The target is a DUF5082 domain-containing protein from Actinomycetes. Its binding site is mostly helical, with a hydrophobic patch beside a few polar and charged residues.

Target sequence: MHEQRILAQIRELEGVVHRLERVRDAVGEVDVQRLEDAGAGHWAGQRRVAFKTVFDEARSSHARISSEIGDAIGDCKSKQRALAGSINPLEHPLLSAEAYLIALN

Starting antibody Fv: VH: QVQLQQSGPRLVRPSQTLSLTCAISGDSVSSQGVAWSWIRQSPSRGLEWLGRTLYFQQWLNDYAVSVKSRITVNPDTSRNQFTLQLNSVTPEDTALYYCARFLLLSFAFDIWGQGTLVTVSS VL: QSALTQPASVSGSPGQSITISCTGTSSDFANSNDVSWYQQHPDKAPKVLLYEVSRRASGVSSRFSGSKSGNTASLTISGLQAEDQADYHCSSRSFDSNPVFGGGTKLTVL

This is the structural model for those sequences.
């Protein structure tokens, strides 16, 4: 049935969302400040300013990656809502309710 | 904790309407994400899903093809219950009737009423 | 007719493992994850054991496990105990998204 395929697509997207959330959590566990503090101690006798510049670039890249993951999650949820809206709730009330329960989560 | 308590007549004559009530405690008949269902059991057919009512934007119903022309399942928000009406019964409708809560996302019946044996006989 | 085929009966001795099969067509398993199992003791309502093929309901012993391969779902009971003697029913999402049940399996513990 076509509407069951729509629900299956919504569930596949939910799996992608959960995997992206795990990646975002893993990225968030990287403590860029602790890496800076550790590296600062190992640069004795070297230019600390050059190390700080490289660290600042890493911090910016880390933040950009986190933001891009969030955008991908948002895109998946938006696609889920569009798919849910294509199910006629009067003809397929259970499938429509299930689709929206997932999409609006 | 959620409980379902069934009531209704146990003997119904052929051609009459079988009516059963399922009272809900610990949950609301209008709760999102659930459907309120009727299932019957007989030695010849085993467990047989009959139909459901659920609230999603509005009250919606689904019925098994085998009984669709004769069945109605209605919610009652003021009494927090739902009912089964099965019209034009025959002795083949003799069965043990259960109400049950259906979880949409789990696709499973997690809470069942105690059961009501309904005999259809002259 | 019952959409899902289960053996009419199975038996085992205490401490053994047994498996109950539940077989249908692809139309009977419209969603591969929507499989549930119910235990029913004599004169009692069914009680959910497993859902989503292998997830145990709250309070269900880890002796109960589930799996699915193709169009056959399986319930396995390890360390069989006398209180496991009951009827067992499988259920799935059919093509029309309505639940369908197996014919039931009577488990006897010898």
């Amino acid at each position: 049935m076509h509407e069951q395929r729509i629900l299956a697509q919504i569930r596949e997207l939910e799996g992608v969302v959960h995997r992206l959330e795990r990646v975002r959590d893993a990225v968030g566990e990287v403590d860029v400040q602790r890496l800076e503090d550790a590296g600062a101690g190992h640069w004795a006798g070297q230019r600390r300013v050059a190390f700080k510049t490289v660290f600042d670039e890493a911090r910016s890249s880390h933040a950009r990656i986190s933001s891009e993951i969030g955008d991908a999650i948002g895109d998946c949820k938006s696609k889920q809502r569009a798919l849910a809206g294509s199910i006629n709730p009067l003809e397929h009330p259970l499938l429509s309710a299930e689709a929206y329960l997932i999409a609006l989560n | 904790q959620v409980q379902l308590q069934q009531s209704g007549p146990r003997l119904v004559r052929p051609s009459q309407t079988l009516s059963l009530t399922c009272a809900i405690s610990g949950d609301s008949v209008s709760s999102q994400g659930v459907a309120w269902s009727w299932i019957r059991q007989s030695p010849s057919r085993g467990l047989e899903w009959l139909g459901r009512t659920l609230y999603f934007q509005q009250w919606l119903n689904d019925y098994a093809v085998s009984v669709k022309s004769r069945i109605t399942v209605n919610p009652d928000t003021s009494r927090n219950q739902f009912t089964l009406q099965l019209n034009s019964v025959t002795p083949e409708d003799t069965a043990l009737y259960y109400c049950a809560r259906f979880l949409l996302l789990s696709f499973a019946f997690d809470i069942w009423g105690q059961g009501t044996l309904v005999t259809v006989s002259s | 007719q019952s959409a899902l085929t289960q053996p009419a009966s199975v038996s085992g001795s205490p401490g053994q493992s047994i498996t109950i099969s539940c077989t249908g067509t692809s139309s009977d398993f419209a969603n591969s994850n929507d499989v549930s199992w119910y235990q029913q003791h004599p004169d009692k309502a069914p009680k959910v054991l497993l859902y989503e093929v292998s997830r145990r309901a709250s309070g269900v012993s880890s002796r109960f496990s589930g799996s699915k391969s193709g169009n056959t779902a399986s319930l396995t009971i390890s360390g069989l105990q006398a209180e496991d003697q009951a009827d067992y029913h499988c259920s799935s999402r059919s093509f029309d998204s309505n639940p369908v049940f197996g014919g039931g399996t009577k488990l006897t513990v010898l």

Every structure and binding outcome here is a computational prediction, and none comes from an assay. H: and L: mark the binder's heavy and light chains, target residues have no prefix, and numbering is sequential along each chain.

Initially, the heavy chain covers the stretch from P93 to I102, while the light chain meets M1, Q4, R11, L95 and E98. Each step modifies the incumbent, the best design so far, and is compared with it.

## Step 1: L:D96P

Carrying L:D96P, the binder is predicted to be stronger than the start and becomes the incumbent. This CDR-L3 position goes from grazing M1 and Q4 to grazing H92 and L95. The pose shifts, bringing H:F56 onto L101 and replacing H:R52 and H:F102 with H:L54 and H:D62 against L94. Proline may act indirectly, by shaping the loop.

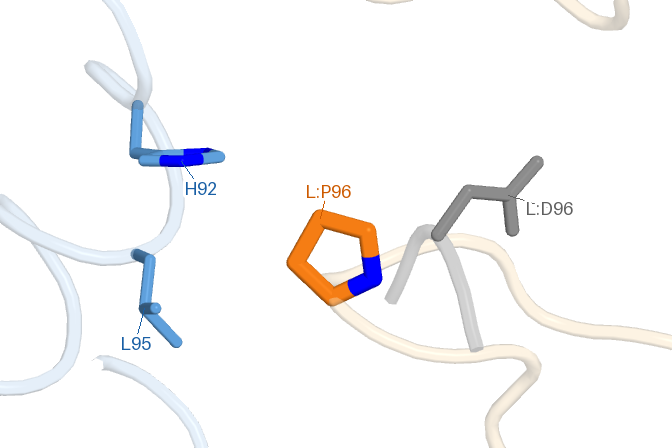
L:D96P near H92 and L95, with the old binder overlaid on the new pose, the old side chain gray, the new orange and target residues blue. Here and below, any dashes link polar atoms that lie close in one sampled model; the text follows the consensus of the predictions, so the two can differ.

## Step 2: L:R93Q

With L:R93Q, the modelled grip is far worse. The CDR-L3 arginine forms a salt bridge with E98, despite lying near the positive R11. Neutral glutamine yields no reliable pose, suggesting that the bridge outweighs the repulsion.

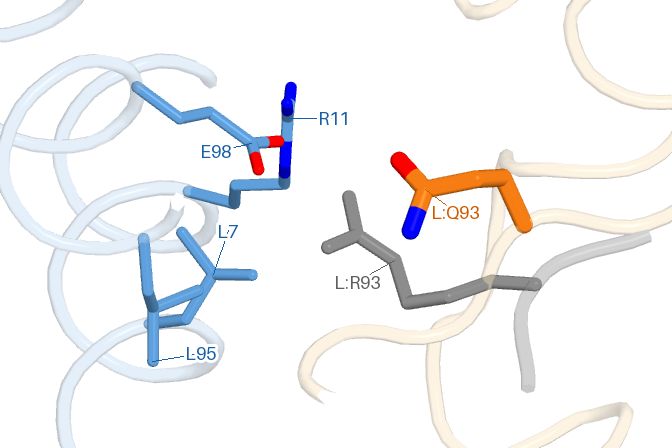
L:R93Q overlaid on the earlier pose, beside R11 and E98.

## Step 3: H:G33A + H:R52G + L:D28Y

This variant is expected to roughly keep the incumbent's affinity and is not retained. Alanine in CDR-H1 rests against L101, glycine gives up a faint L94 contact, and tyrosine in CDR-L1 trades a hydrogen bond to Q4 for packing. The effects may be small or may cancel.

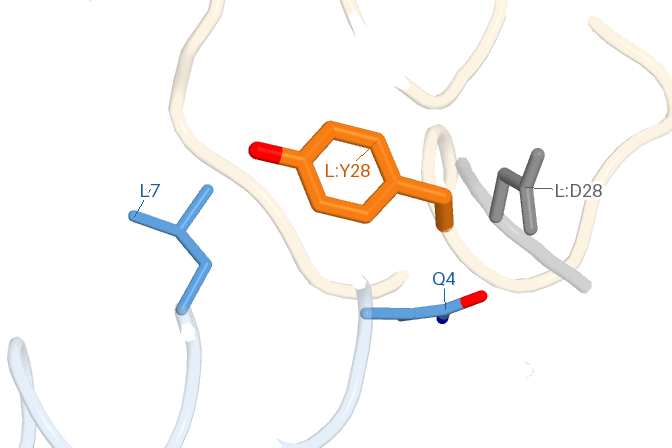
L:D28Y beside Q4 and L7.

## Step 4: H:L54G

Modelling H:L54G suggests much poorer binding. The CDR-H2 leucine lies against L94, and with glycine no dependable pose emerges. Lost hydrophobic contact or a floppier loop could be responsible.

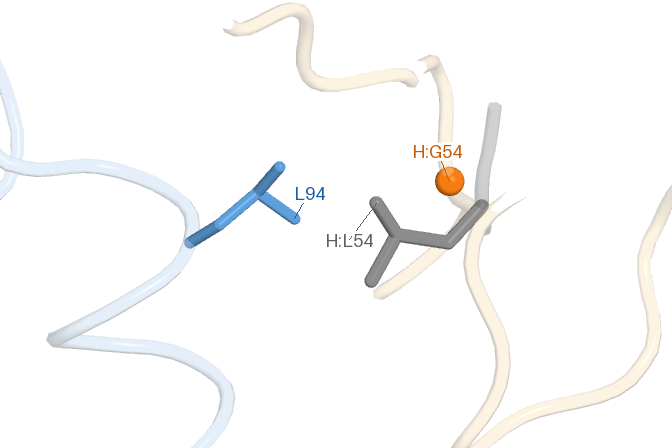
H:L54G beside L94.

## Step 5: H:L60I + L:D28T + L:R93Y

Carrying these substitutions, the binder is predicted to be far weaker. The original residues touch P93, hydrogen-bond to Q4 and pair with E98, respectively, whereas the variant cannot be placed with confidence. Step 2 makes the missing arginine a suspect, though the others may contribute.

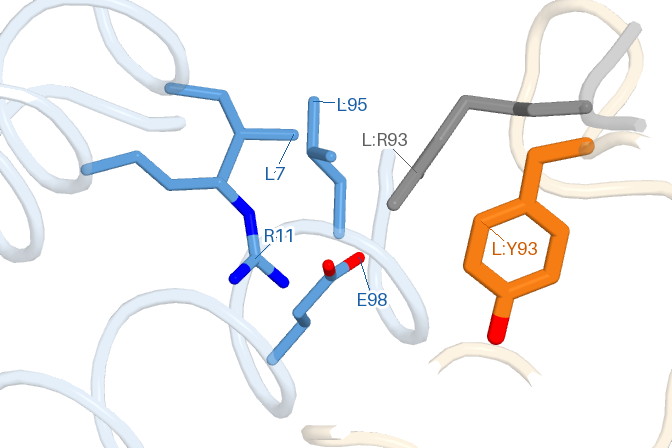
L:R93Y overlaid on the earlier pose, near R11 and E98.

## Step 6: H:F56H

With H:F56H, the computed grip improves, so the incumbent now carries it alongside L:D96P. Phenylalanine in CDR-H2 covers A97, Y100 and L101. Histidine keeps the first two and adds packing and a hydrogen bond with S96, so a small polar ring seems to suit this spot. The pose also moves, with H:L60 reaching P89 and H:R52 replacing H:L54 against L94.

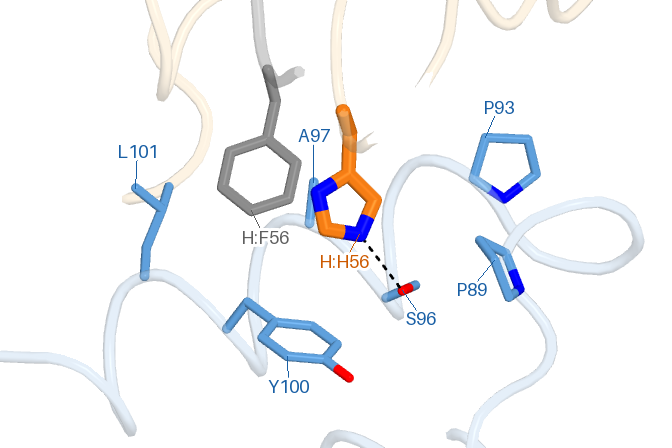
H:F56H among S96, A97, Y100 and L101.

## Step 7: H:R52V + H:H56Y + H:Q58I

This variant is expected to lose affinity. Valine still meets L94, but tyrosine keeps only A97 and Y100, and isoleucine drops a slight contact with L90. Losing the S96 hydrogen bond is a plausible cause, though it is not isolated.

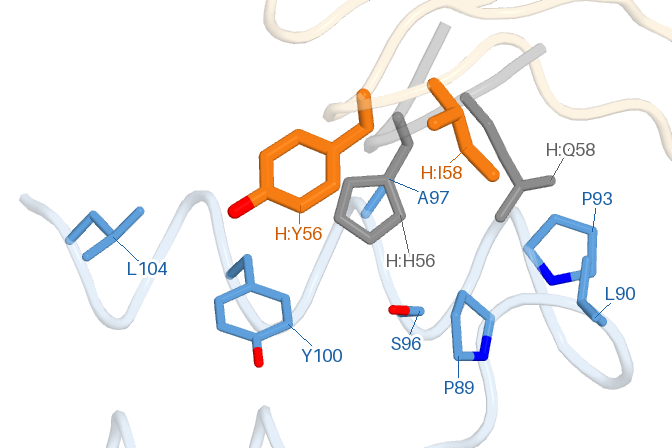
H:H56Y + H:Q58I near L90, S96, A97 and Y100.

## Step 8: H:G33M + H:H56W + H:L104F

The calculation suggests much poorer binding for this trio. All three larger side chains contact L101 in a shifted pose. Tryptophan loses S96, and phenylalanine in CDR-H3 leaves L94 and A97 while gaining a backbone hydrogen bond to R11. Together they may be too bulky for this helix face.

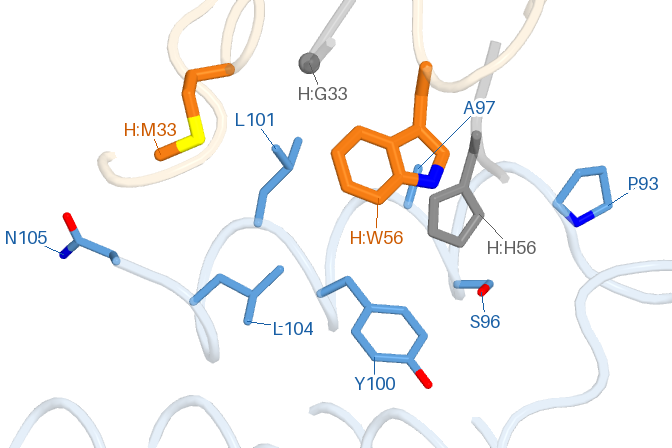
H:H56W + H:G33M near S96, A97, Y100 and L101.

## Step 9: H:H56F + L:F95E + L:P96E

Carrying this set, the binder is predicted to be weaker. Phenylalanine preserves histidine's packing but cannot hydrogen-bond to S96. L:E95 keeps M1 but no longer packs against Q4, and L:E96 loses proline's M1 contact. The decline fits step 6, although the glutamates could share the blame.

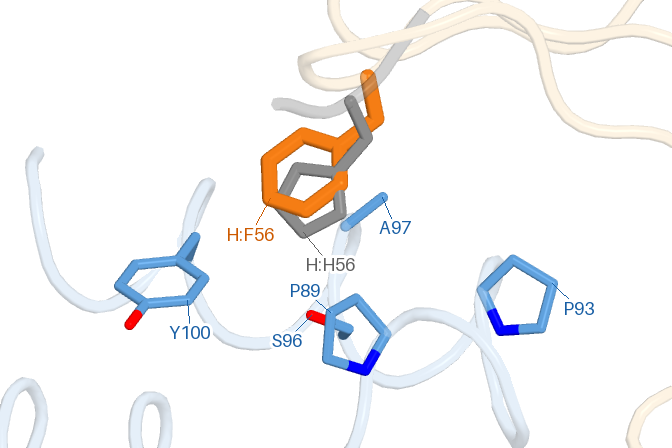
H:H56F beside S96, A97 and Y100.

## Step 10: H:F102W + L:R93Y + L:S97R

With these substitutions, the modelled grip is far worse. In the incumbent, H:F102 meets L94, L:S97 sits against L94 and L95, and L:R93 pairs with E98. The variant has no trustworthy pose, so crowding and a lost salt bridge are only candidate explanations.

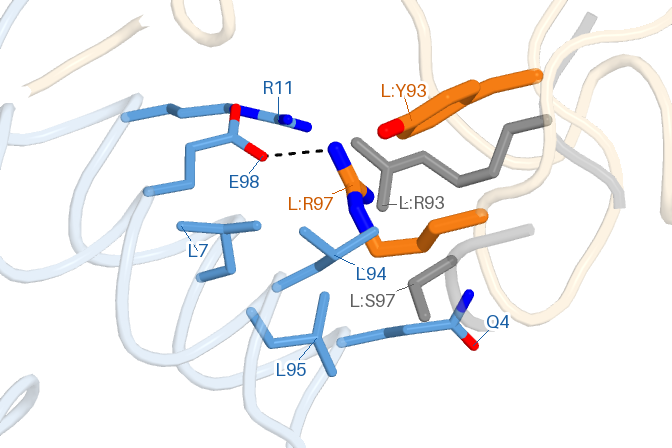
L:S97R + L:R93Y near R11, L94, L95 and E98.

## Step 11: H:G33V

The H:G33V variant is expected to have about the same affinity, and the incumbent stays. Valine packs against L101, which glycine only skims, but H:L104 loses A97 and E98. The new contact may simply offset those losses.

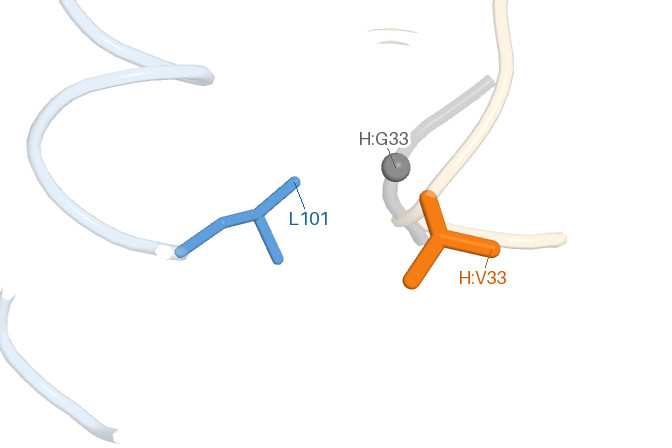
H:G33V beside L101.

## Step 12: H:L60I

Modelling H:L60I suggests poorer binding. Leucine in CDR-H2 spans P89 and P93, while isoleucine reaches only P93. The pose shifts, and H:H56 loses Y100 and S96, hydrogen bond included. Branching closer to the backbone apparently fits these prolines less well.

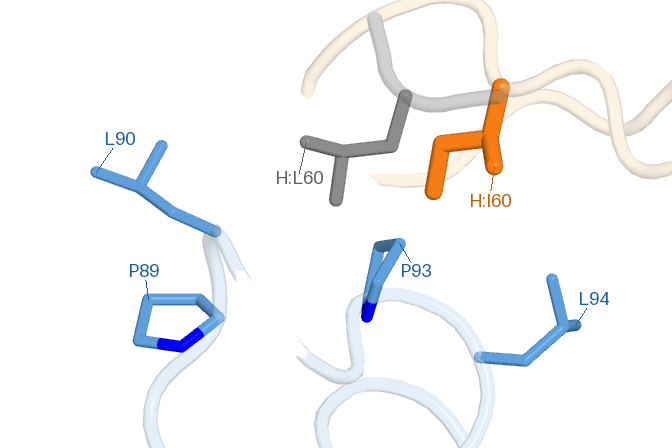
H:L60I near P89, L90, P93 and L94.

## Step 13: H:Q57N

Carrying H:Q57N, the binder is predicted to be weaker. Glutamine only brushes P89 and Y100, and the shorter asparagine makes no lasting contact. Elsewhere, L:D34 approaches the similarly negative E98. These small changes do not clearly explain the loss.

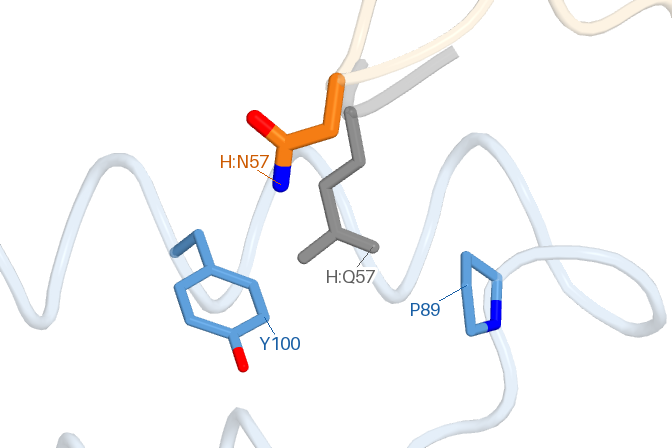
H:Q57N beside P89 and Y100.

## Step 14: L:F95E

With L:F95E, the computed grip is about the same, and phenylalanine stays. Its ring lies against M1 and Q4, while glutamate scarcely reaches Q4. That packing seems dispensable, which points toward the other two substitutions in step 9.

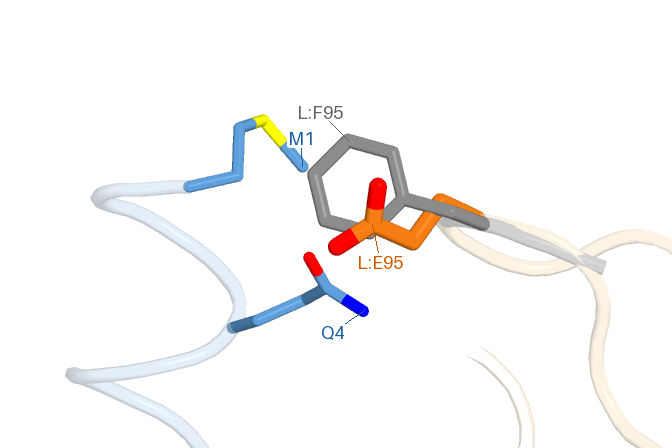
L:F95E beside M1 and Q4.

## Step 15: L:S97F

The L:S97F variant is expected to lose a great deal of affinity. Serine in CDR-L3 fits against both L94 and L95, but phenylalanine keeps only L95. Although the surroundings are hydrophobic, there is probably too little room for a ring.

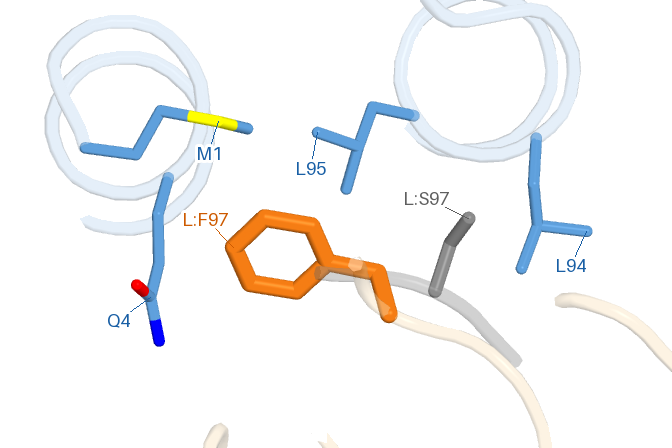
L:S97F near L94 and L95.

## Step 16: H:L104I + L:S94D + L:P96D

The calculation suggests better binding, making this the incumbent. Isoleucine keeps L94, E98 and L101 but releases A97. Both aspartates lightly touch Q4, whereas the serine had no stable contact and the proline met M1. H:H56 gains a hydrogen bond to the A97 backbone, and H:L54 meets P93. Better seating of CDR-H2 may explain the gain, but no single substitution can be credited.

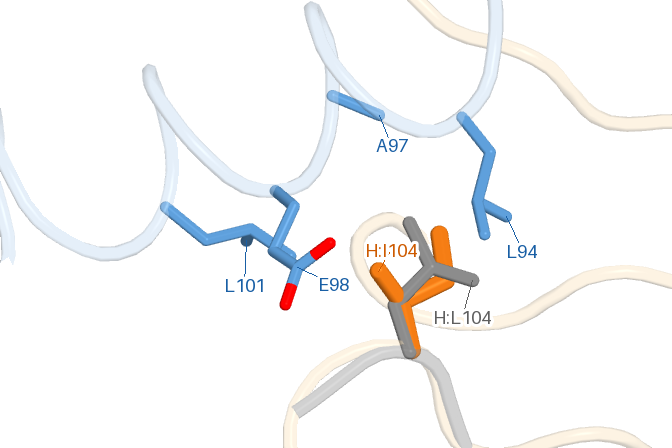
H:L104I among L94, A97, E98 and L101.

## Step 17: L:R93F

Carrying L:R93F, the binder is predicted to be weaker. Phenylalanine settles against Q4, and the E98 salt bridge disappears. New salt bridges from L:D28 to R5 and from L:D34 to R11 apparently do not compensate.

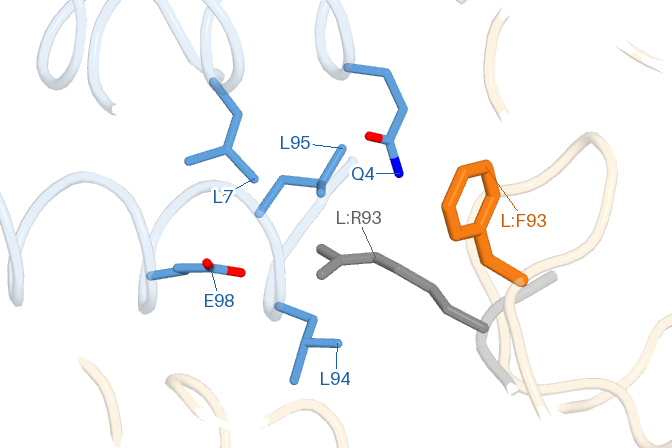
L:R93F near Q4, L7 and E98.

## What the predictions favor

The best design is the step 16 variant, predicted to bind far better than the start, with moderate confidence in its interface. It differs from the start by H:F56H + H:L104I + L:S94D, since L:96 is aspartate again.

Final sequence: VH: QVQLQQSGPRLVRPSQTLSLTCAISGDSVSSQGVAWSWIRQSPSRGLEWLGRTLYHQQWLNDYAVSVKSRITVNPDTSRNQFTLQLNSVTPEDTALYYCARFLILSFAFDIWGQGTLVTVSS VL: QSALTQPASVSGSPGQSITISCTGTSSDFANSNDVSWYQQHPDKAPKVLLYEVSRRASGVSSRFSGSKSGNTASLTISGLQAEDQADYHCSSRDFDSNPVFGGGTKLTVL

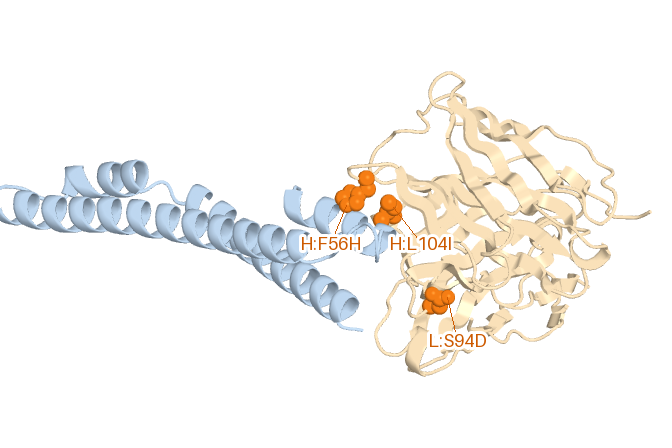
The final complex, with the target pale blue, the binder pale orange and side chains that differ from the start as orange spheres.

The predictions favor largely hydrophobic heavy-chain coverage of the patch from P89 to I102. H:L54 and H:L60 sit at the proline end, H:F102 and H:F107 meet L94, and aliphatic side chains at H:104 and H:105 cover L101. Two polar contacts appear to anchor this arrangement: histidine at H:56, hydrogen-bonded to S96 and the A97 backbone, and arginine at L:93, paired with E98. A small residue at L:97 is also preferred, as is glutamine over asparagine at H:57.

Valine at H:33 and glutamate at L:95 make little predicted difference. The changes to avoid are replacing L:R93, cutting H:L54 to glycine, and putting isoleucine at H:60 or phenylalanine at L:97. Added bulk around L101 also looks unfavorable, though that evidence comes only from substitutions made together.